# A minibinder against NADH-quinone oxidoreductase subunit F

An arginine projects from a helix at this binding site, where a loop of the starting binder meets it with a salt bridge, a backbone hydrogen bond and an aromatic ring. It belongs to the target, bacterial NADH-quinone oxidoreductase subunit F. The binder has 78 residues, and its second strand pairs with a target strand. All structures and outcomes here are computed predictions, plausible but untested by experiment.

Target sequence: MGTPFKDLREMAGGVSNGRKLKAVIPGGSSVPVLPGDIMMDCTMDYDSIAKAGSMLGSGAVIVMDETTDMVLTLRRIARFYFSESCGQCTPCREGTGWLYRMLNRIIDGQGLPEDITRLEEVSHKIEGRTICALGDAAAMPVWSFIKHYRHEFEYYVEHKRSIIENAA

Starting binder: RLRSSSGYKLAPFSTRPLDPETGRYIGFSVILRFPASEHVTLESFRRRREEFLRRNGFADVEYNDSDEQIERMLRLVN

Co-folded model of the target and the binder:
């Protein structure tokens, strides 16, 4: 059984500046995100993370606090996978571009409520339907961020700005 | 006793990537995992941190720690 995530967060507490835990990506940017409260009940082993609905990677754990804008973070991840697509299959090549462009529309204040649902649906259609693992890596952050933080996407659509205040 | 089933050393860092289109920071922390047998140096830590961020789409970030802060953390990790 792996180390409890609670213990890892305590060890890393100095880097979070005492801010409230919001979200964790336990296997890097290519796996589903988990809410902080769910992650606090996990141990850092494959079975525990899989049971919680994500995947344990080999490299690092990304820890996000209450100041993180989940929509901007997802857009950054989506841009990366769009730029990394080799173009070998249509679901990956066109799907990653579509995900990235739709997130841009939402952040730019031009999103519609149905765009959030469509993002989620398209990500599920990409997952498991590409030649290489990049399609899965691009899809899993999208639907998991929406699953757990949909209200932030909705706020962008309604208010044309982030729900998060990043005061200096 | 602070162990994982795999015997990893755990080395955290924070970053504040700036989103140039909005001027807003996307701050997060990362916990890097190293083999328990590895003596983690300042150089190897920085290399692993840069590699991780690059492979995860955050290659153009600024770090908010000094060499001294990293070395102090590594003394606790090793």
């Amino acid at each position: 059984m792996g180390t409890p995530f609670k213990d890892l967060r305590e060890m890393a507490g100095g880097v979070s500046n005492g801010r409230k835990l919001k979200a964790v990506i336990p296997g890097g940017s290519s796996v589903p995100v988990l809410p902080g409260d769910i992650m606090m009940d996990c141990t850092m082993d494959y079975d525990s993370i899989a049971k919680a609905g994500s995947m344990l990677g080999s490299g690092a754990v990304i820890v996000m606090d209450e100041t993180t804008d989940m929509v901007l973070t997802l857009r950054r991840i989506a841009r990366f996978y769009f730029s990394e697509s080799c173009g070998q299959c249509t679901p990956c090549r066109e799907g990653t571009g579509w995900l990235y462009r739709m997130l841009n529309r939402i952040i730019d204040g031009q999103g519609l409520p149905e765009d959030i649902t469509r993002l989620e649906e398209v990500s599920h259609k990409i997952e498991g339907r590409t030649i290489c693992a990049l399609g899965d890596a691009a899809a899993m952050p999208v639907w998991s961020f929406i699953k757990h933080y949909r209200h932030e996407f909705e706020y962008y659509v309604e208010h044309k700005r982030s729900i998060i205040e990043n005061a200096a | 006793r602070l162990r994982s089933s795999s015997g990893y050393k755990l080395a955290p860092f924070s970053t504040r990537p700036l989103d140039p289109e909005t001027g807003r920071y996307i701050g997060f922390s990362v916990i890097l995992r190293f083999p328990a047998s590895e003596h983690v140096t300042l150089e190897s830590f920085r290399r692993r941190r840069e590699e991780f961020l690059r492979r995860n789409g955050f290659a153009d970030v600024e770090y908010n720690d000094s060499d001294e802060q990293i070395e102090r953390m590594l003394r606790l990790v090793n």

Each mutant is made from, and compared with, the parent sequence, meaning the best design so far. Target residues are identified as such, and all others belong to the binder.

(1) We'd call Leu32Glu + Arg55Glu + Phe58Met + Asp60Glu a predicted loser for binding. In the parent sequence, Leu32 rests on target Ala60, Phe58 lies against target Arg76 and Ile77, and Asp60 forms the salt bridge to that arginine. The mutant cannot be placed reliably on the target. Lost hydrophobic packing may be responsible, but no edit can be singled out.

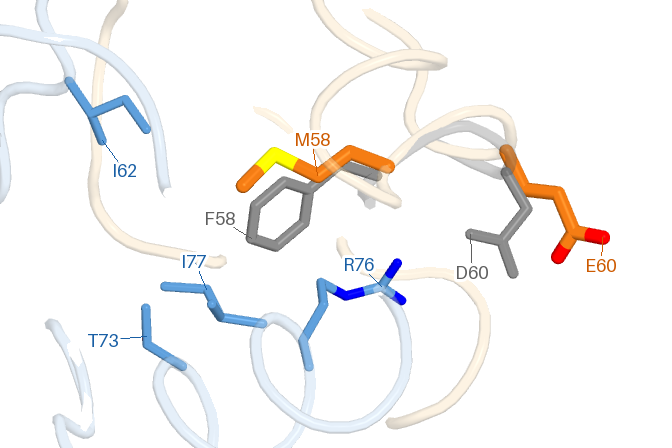
Phe58Met + Asp60Glu near target Ile62, Thr73, Arg76 and Ile77, with old side chains gray, new ones orange and target residues blue. Throughout, dashed lines are the polar contacts of just the one model drawn; only those that persist from model to model count as bonds in the text.

(2) All told, the Phe58Ser mutant is predicted to bind more weakly. Again, no dependable binding geometry emerges. A small, polar serine probably cannot replace the ring with which this loop covers target Ile77 and Arg76.

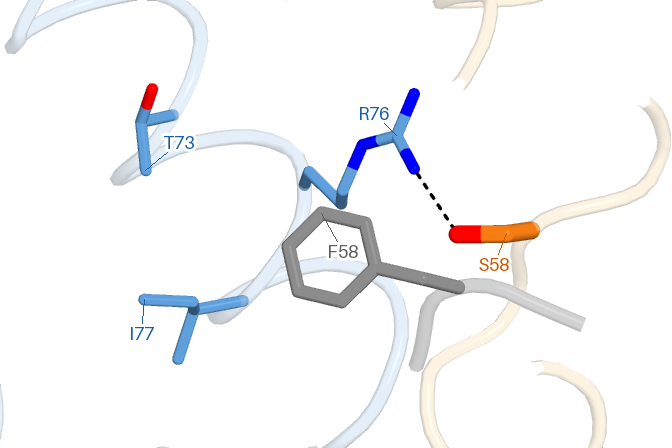
Phe58Ser beside target Thr73, Arg76 and Ile77.

(3) The predicted effect of Arg33Leu on binding is positive. On the second strand, arginine hydrogen-bonds to the backbone of target Gly57. Leucine instead sits against target Gly59 and pairs with it backbone to backbone, while Arg48 gains a hydrogen bond to the same glycine. Longer strand pairing plausibly explains the gain, and the edit is carried forward.

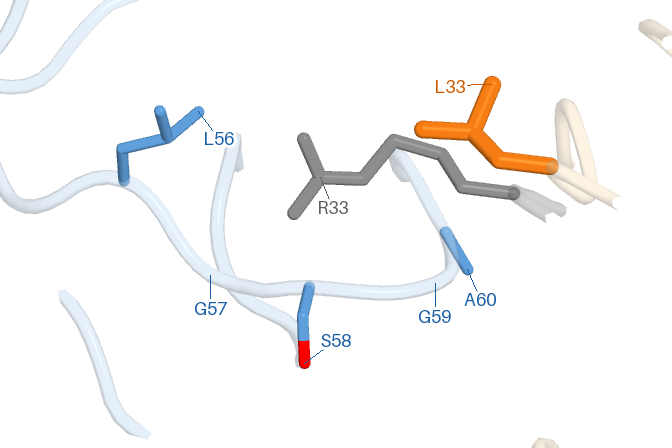
Arg33Leu alongside target Leu56 through Ala60.

(4) Glu21Phe + Leu33Tyr counts as a predicted loser. Tyrosine keeps the backbone pairing and touches more of the target, including its Leu56, Ala60 and Val61, but the binder shifts position. Phe21 finds no stable partner, and both the Glu21 and Asp19 salt bridges to target Arg75 disappear. New contacts, including some with target Asp65, apparently fail to compensate.

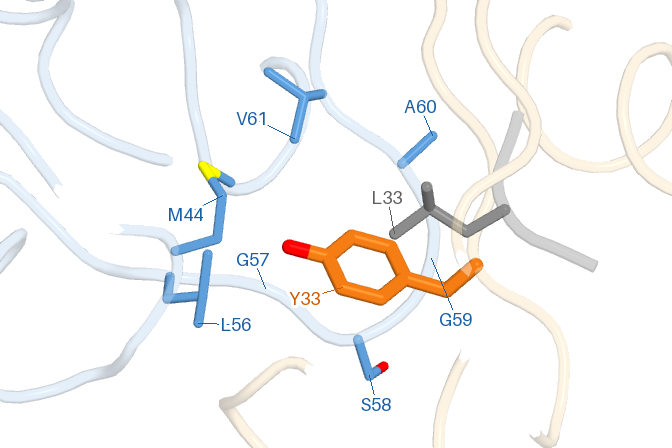
Leu33Tyr with target Met44 and Leu56 through Val61.

(5) Overall, the Leu10Val + Pro17Asp mutant is predicted to bind far more strongly. Both edits lie on the first strand. Valine keeps leucine's contacts with target Leu8 and Met11 and adds target Ala12. Aspartate forms a salt bridge with target Arg76, which proline only grazes. A closer nonpolar fit and charge pairing may both contribute, and both edits enter the parent sequence.

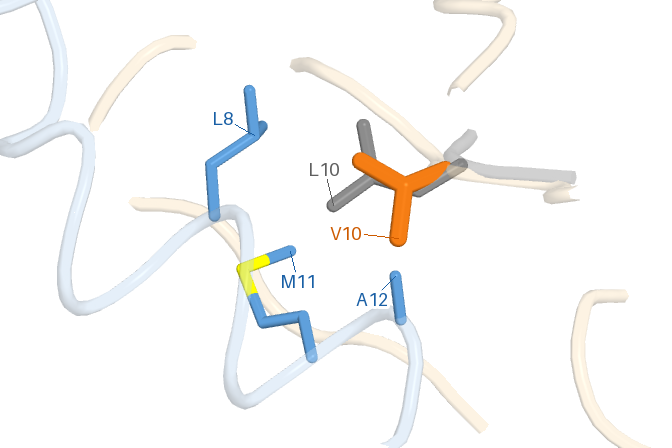
Leu10Val against target Leu8, Met11 and Ala12.

(6) The computed effect of Arg24Trp on binding is strongly negative. This second-strand arginine forms a salt bridge with target Asp69 and hydrogen-bonds to target Ser162 and the backbone of target Ile164. Tryptophan preserves contact with target Leu72 but makes none of those bonds, suggesting that bulk cannot replace charge and hydrogen bonding here.

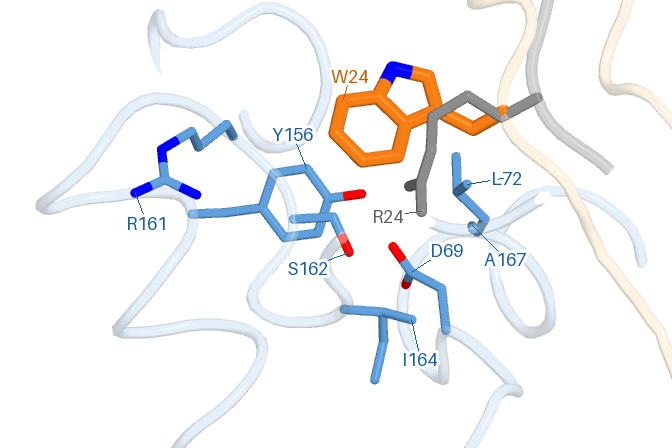
Arg24Trp among target Asp69, Leu72, Tyr156, Ser162 and Ile164.

(7) We'd call Ile31Val + Asn56Arg a heavy loser in predicted binding. The shorter valine keeps the backbone bond to target Val61 but no longer reaches target Leu8, Ala12, Val15 or Val63. On the binder's first helix, arginine gives up the hydrogen bonds that Asn56 makes with target Ser29. Either loss could account for the drop.

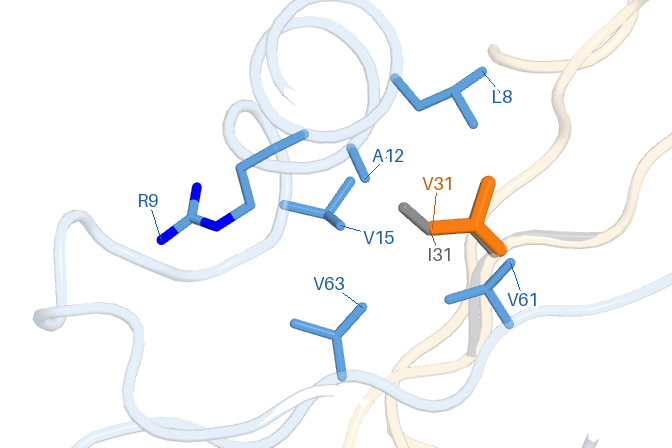
Ile31Val with target Leu8, Ala12, Val15, Val61 and Val63.

(8) All told, Asp17Asn + Ser29Ala + Leu32Met + Phe52Leu is expected to bind far more weakly. Asn17 reduces the salt bridge with target Arg76 to a hydrogen bond. Leu52 touches only target Ala60, whereas phenylalanine also reaches target Gly28 and Ile62. These seem the likelier causes, since Ala29 preserves strand pairing and residue 32 is peripheral before and after.

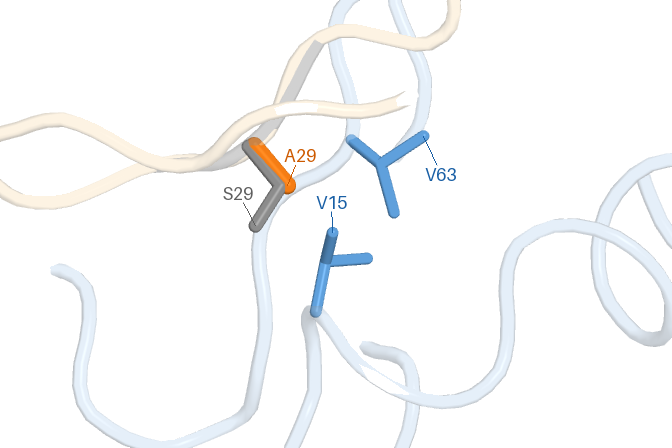
Binder edit Ser29Ala beside target Val15 and Val63.

(9) The modelled effect of Asn64Leu on binding is neutral. Neither side chain at this loop position makes lasting contact with the target. A new contact between Ser6 and target Thr3 brings no evident benefit, and the parent sequence stays.

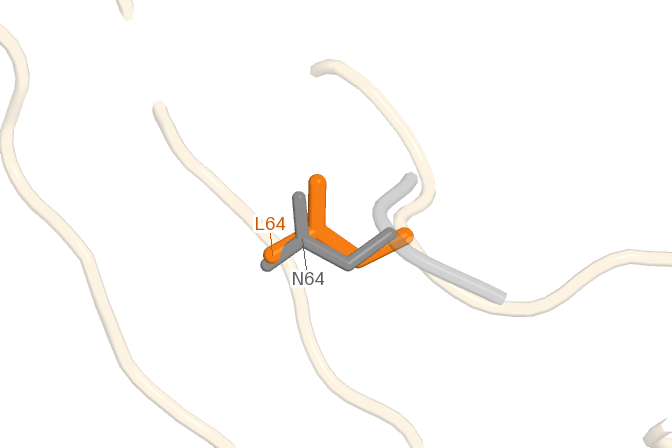
Asn64Leu, with no target residue near enough to be drawn.

(10) Gly27Pro + Ala59Pro + Asn64Leu + Asp65Glu counts as a predicted winner. Pro27 retains glycine's backbone hydrogen bond to target Thr68 and sets its ring against target Thr67 and Thr68. Pro59 only skims target Arg76, as alanine does, and residues 64 and 65 have no steady partners. The contacts point to Pro27, though its effect is not isolated and either proline could stiffen the backbone. All four edits are carried forward.

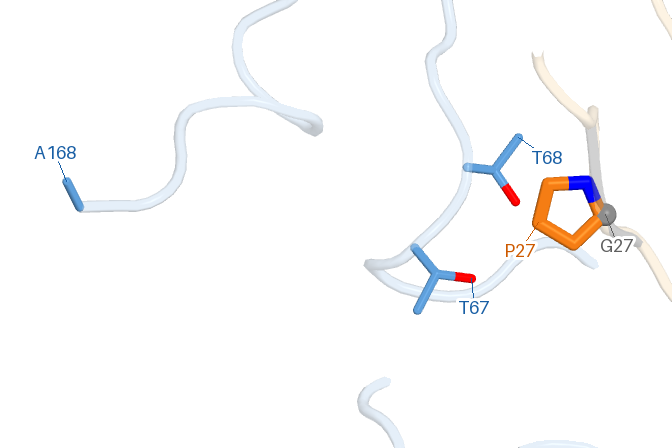
Gly27Pro near target Thr67, Thr68 and Ala168.

(11) On balance, Asp17Glu + Ile26Asp + Leu33Thr + Phe52Val is predicted to bind much more weakly. Glu17 keeps the salt bridge, but Asp26 loses isoleucine's hold on Leu72, Thr73 and Arg76 of the target helix. Thr33 loses the pairing with target Gly59, and Val52 falls short of target Gly28 and Ile62. The cost probably reflects hydrophobic contact lost in several places at once.

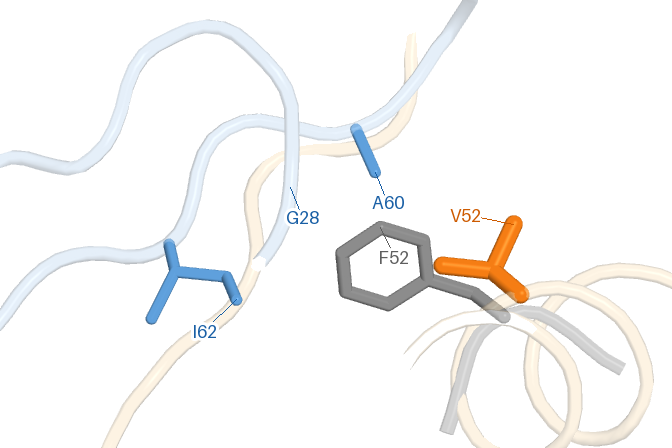
Phe52Val facing target Gly28, Ala60 and Ile62.

(12) The expected effect of Ser29Asp on binding is neutral. Aspartate loses serine's contact with target Val15 but keeps the backbone bond to target Val63, so this position seems to work mainly through its backbone. The edit is not kept.

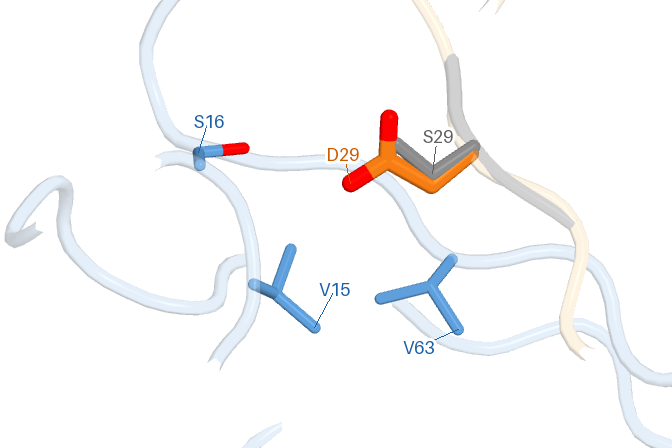
Binder edit Ser29Asp near target Val15, Ser16 and Val63.

(13) We'd call Asp19Asn + Glu21Met + Phe52Tyr + Asn56Leu a predicted loser by a wide margin. Removing the acids abolishes their salt bridges to target Arg75. Leu56 still touches target Ser29 but no longer hydrogen-bonds to it, and Arg24 loses its bonds to target Asp69, Tyr156 and Ser162. A new hydrogen bond from Tyr52 to the backbone of target Gly27 appears too little to offset these polar losses.

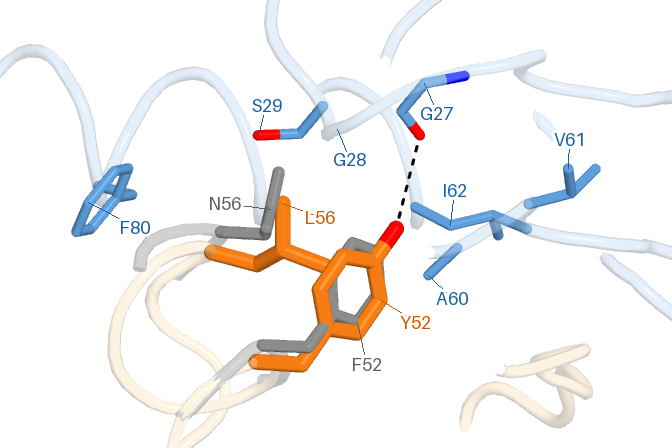
Asn56Leu + Phe52Tyr with target Gly27, Gly28, Ser29, Ala60 and Ile62.

(14) All told, the Glu21Ala + Arg24Leu + Ile26Asp + Ser29Ala mutant is computed to bind far more weakly. Ala21 cannot pair with target Arg75, and Leu24 trades arginine's polar network for contact with target Ala167 and Ala168. Asp26 keeps only target Leu72 of isoleucine's partners, while Ala29 behaves like serine. The likely problem is charge removed where it has partners and added against a nonpolar side chain.

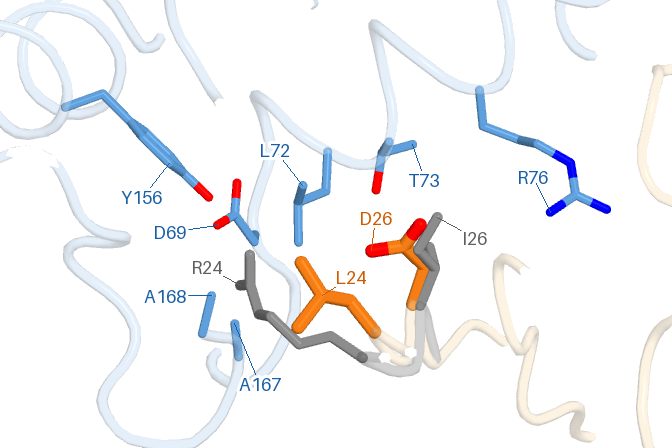
Arg24Leu + Ile26Asp among target Asp69, Leu72, Thr73, Arg76, Ala167 and Ala168.

(15) The predicted effect of Ser4Asp + Tyr8Pro + Thr22Ser + Arg55Gln on binding is neutral. These positions at most brush the target, before or after editing, which may explain their tolerance. Arg24 loses its salt bridge to target Glu165 without apparent cost. The parent sequence is unchanged.

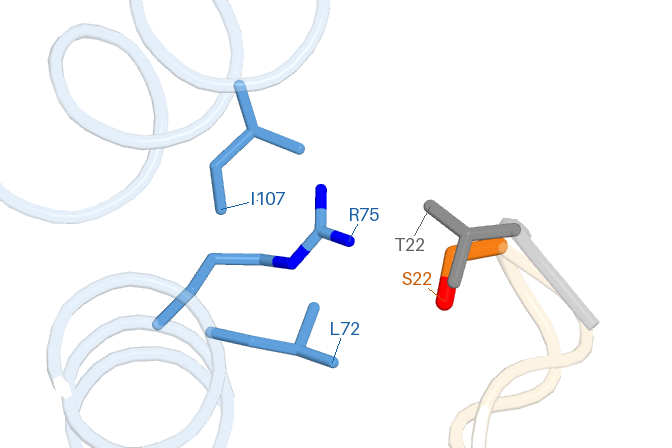
Thr22Ser near target Leu72, Arg75 and Ile107.

(16) Tyr8Phe + Asp17Glu + Leu33Ile + Arg55Lys counts as neutral for predicted binding. Glu17 maintains the salt bridge with target Arg76, and Ile33 reproduces leucine's contacts with target Leu8 and Gly59. Phe8 settles against target Met1, Thr3 and Met11, while Lys55 stays marginal. These conservative edits seem to preserve the chemistry that matters, and none is adopted.

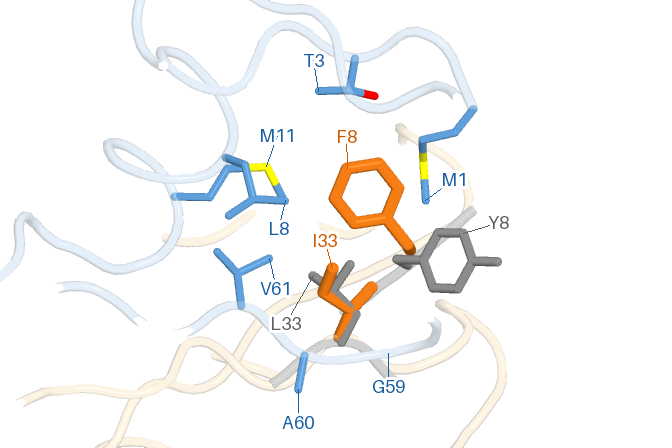
Leu33Ile + Tyr8Phe with target Met1, Thr3, Leu8, Met11 and Gly59 through Val61.

(17) Overall, the Tyr8Phe mutant is predicted to bind about as well as the parent sequence, which is retained. Tyrosine lightly touches target Met11, whereas phenylalanine leans on target Thr3 and Leu8. Extra contact at this edge appears to add little.

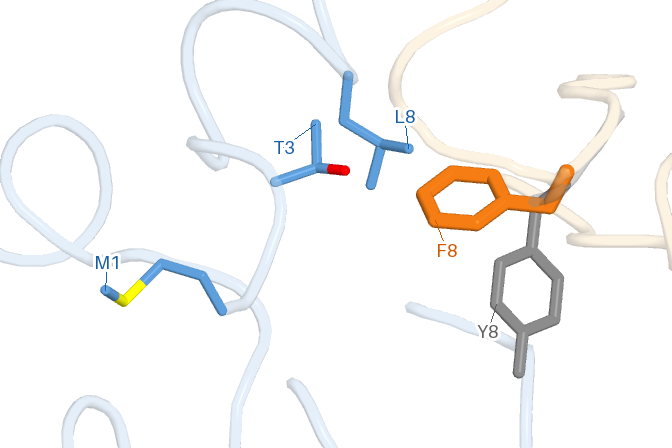
Tyr8Phe beside target Met1, Thr3 and Leu8.

The best design overall is mutant 10, predicted to bind far better than the start. It carries Leu10Val + Pro17Asp + Gly27Pro + Arg33Leu + Ala59Pro + Asn64Leu + Asp65Glu, and its interface is modelled with confidence.

Final binder: RLRSSSGYKVAPFSTRDLDPETGRYIPFSVILLFPASEHVTLESFRRRREEFLRRNGFPDVEYLESDEQIERMLRLVN

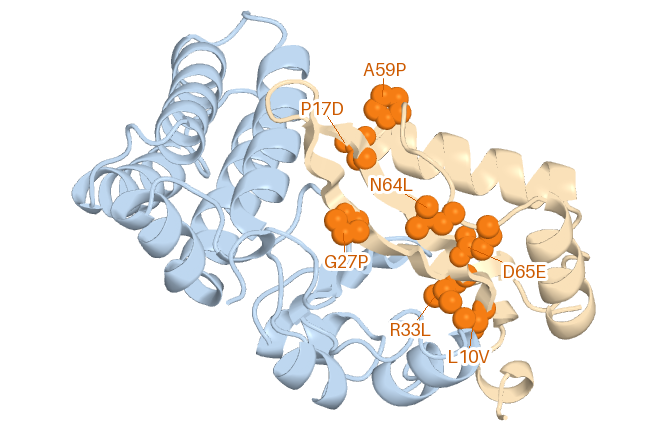
The whole final complex, with the target pale blue, the binder pale orange and side chains that differ from the start as orange spheres.

The predictions favor a binder strand whose positions 29, 31 and 33 pair with the backbone of target Val63, Val61 and Gly59. Around it they favor nonpolar side chains: valine at 10, isoleucine at 26 and 31, proline at 27, leucine or isoleucine at 33, and phenylalanine at 52 and 58. The preferred polar residues each have specific partners: an acid at 17 for target Arg76, acids at 19 and 21 for target Arg75, arginine at 24 for target Asp69 and nearby hydroxyl groups, and asparagine at 56 for target Ser29. Single edits support the choices at 24, 33 and 58, while the rest are inferred from combinations.

Positions 4, 8, 22, 29 and 64 look tolerant, and 55 accepts glutamine or lysine. The predictions argue against shrinking the side chains at 31, 52 or 58, placing an acid at 26, and exchanging a paired charge or hydrogen-bonding group for hydrophobic bulk.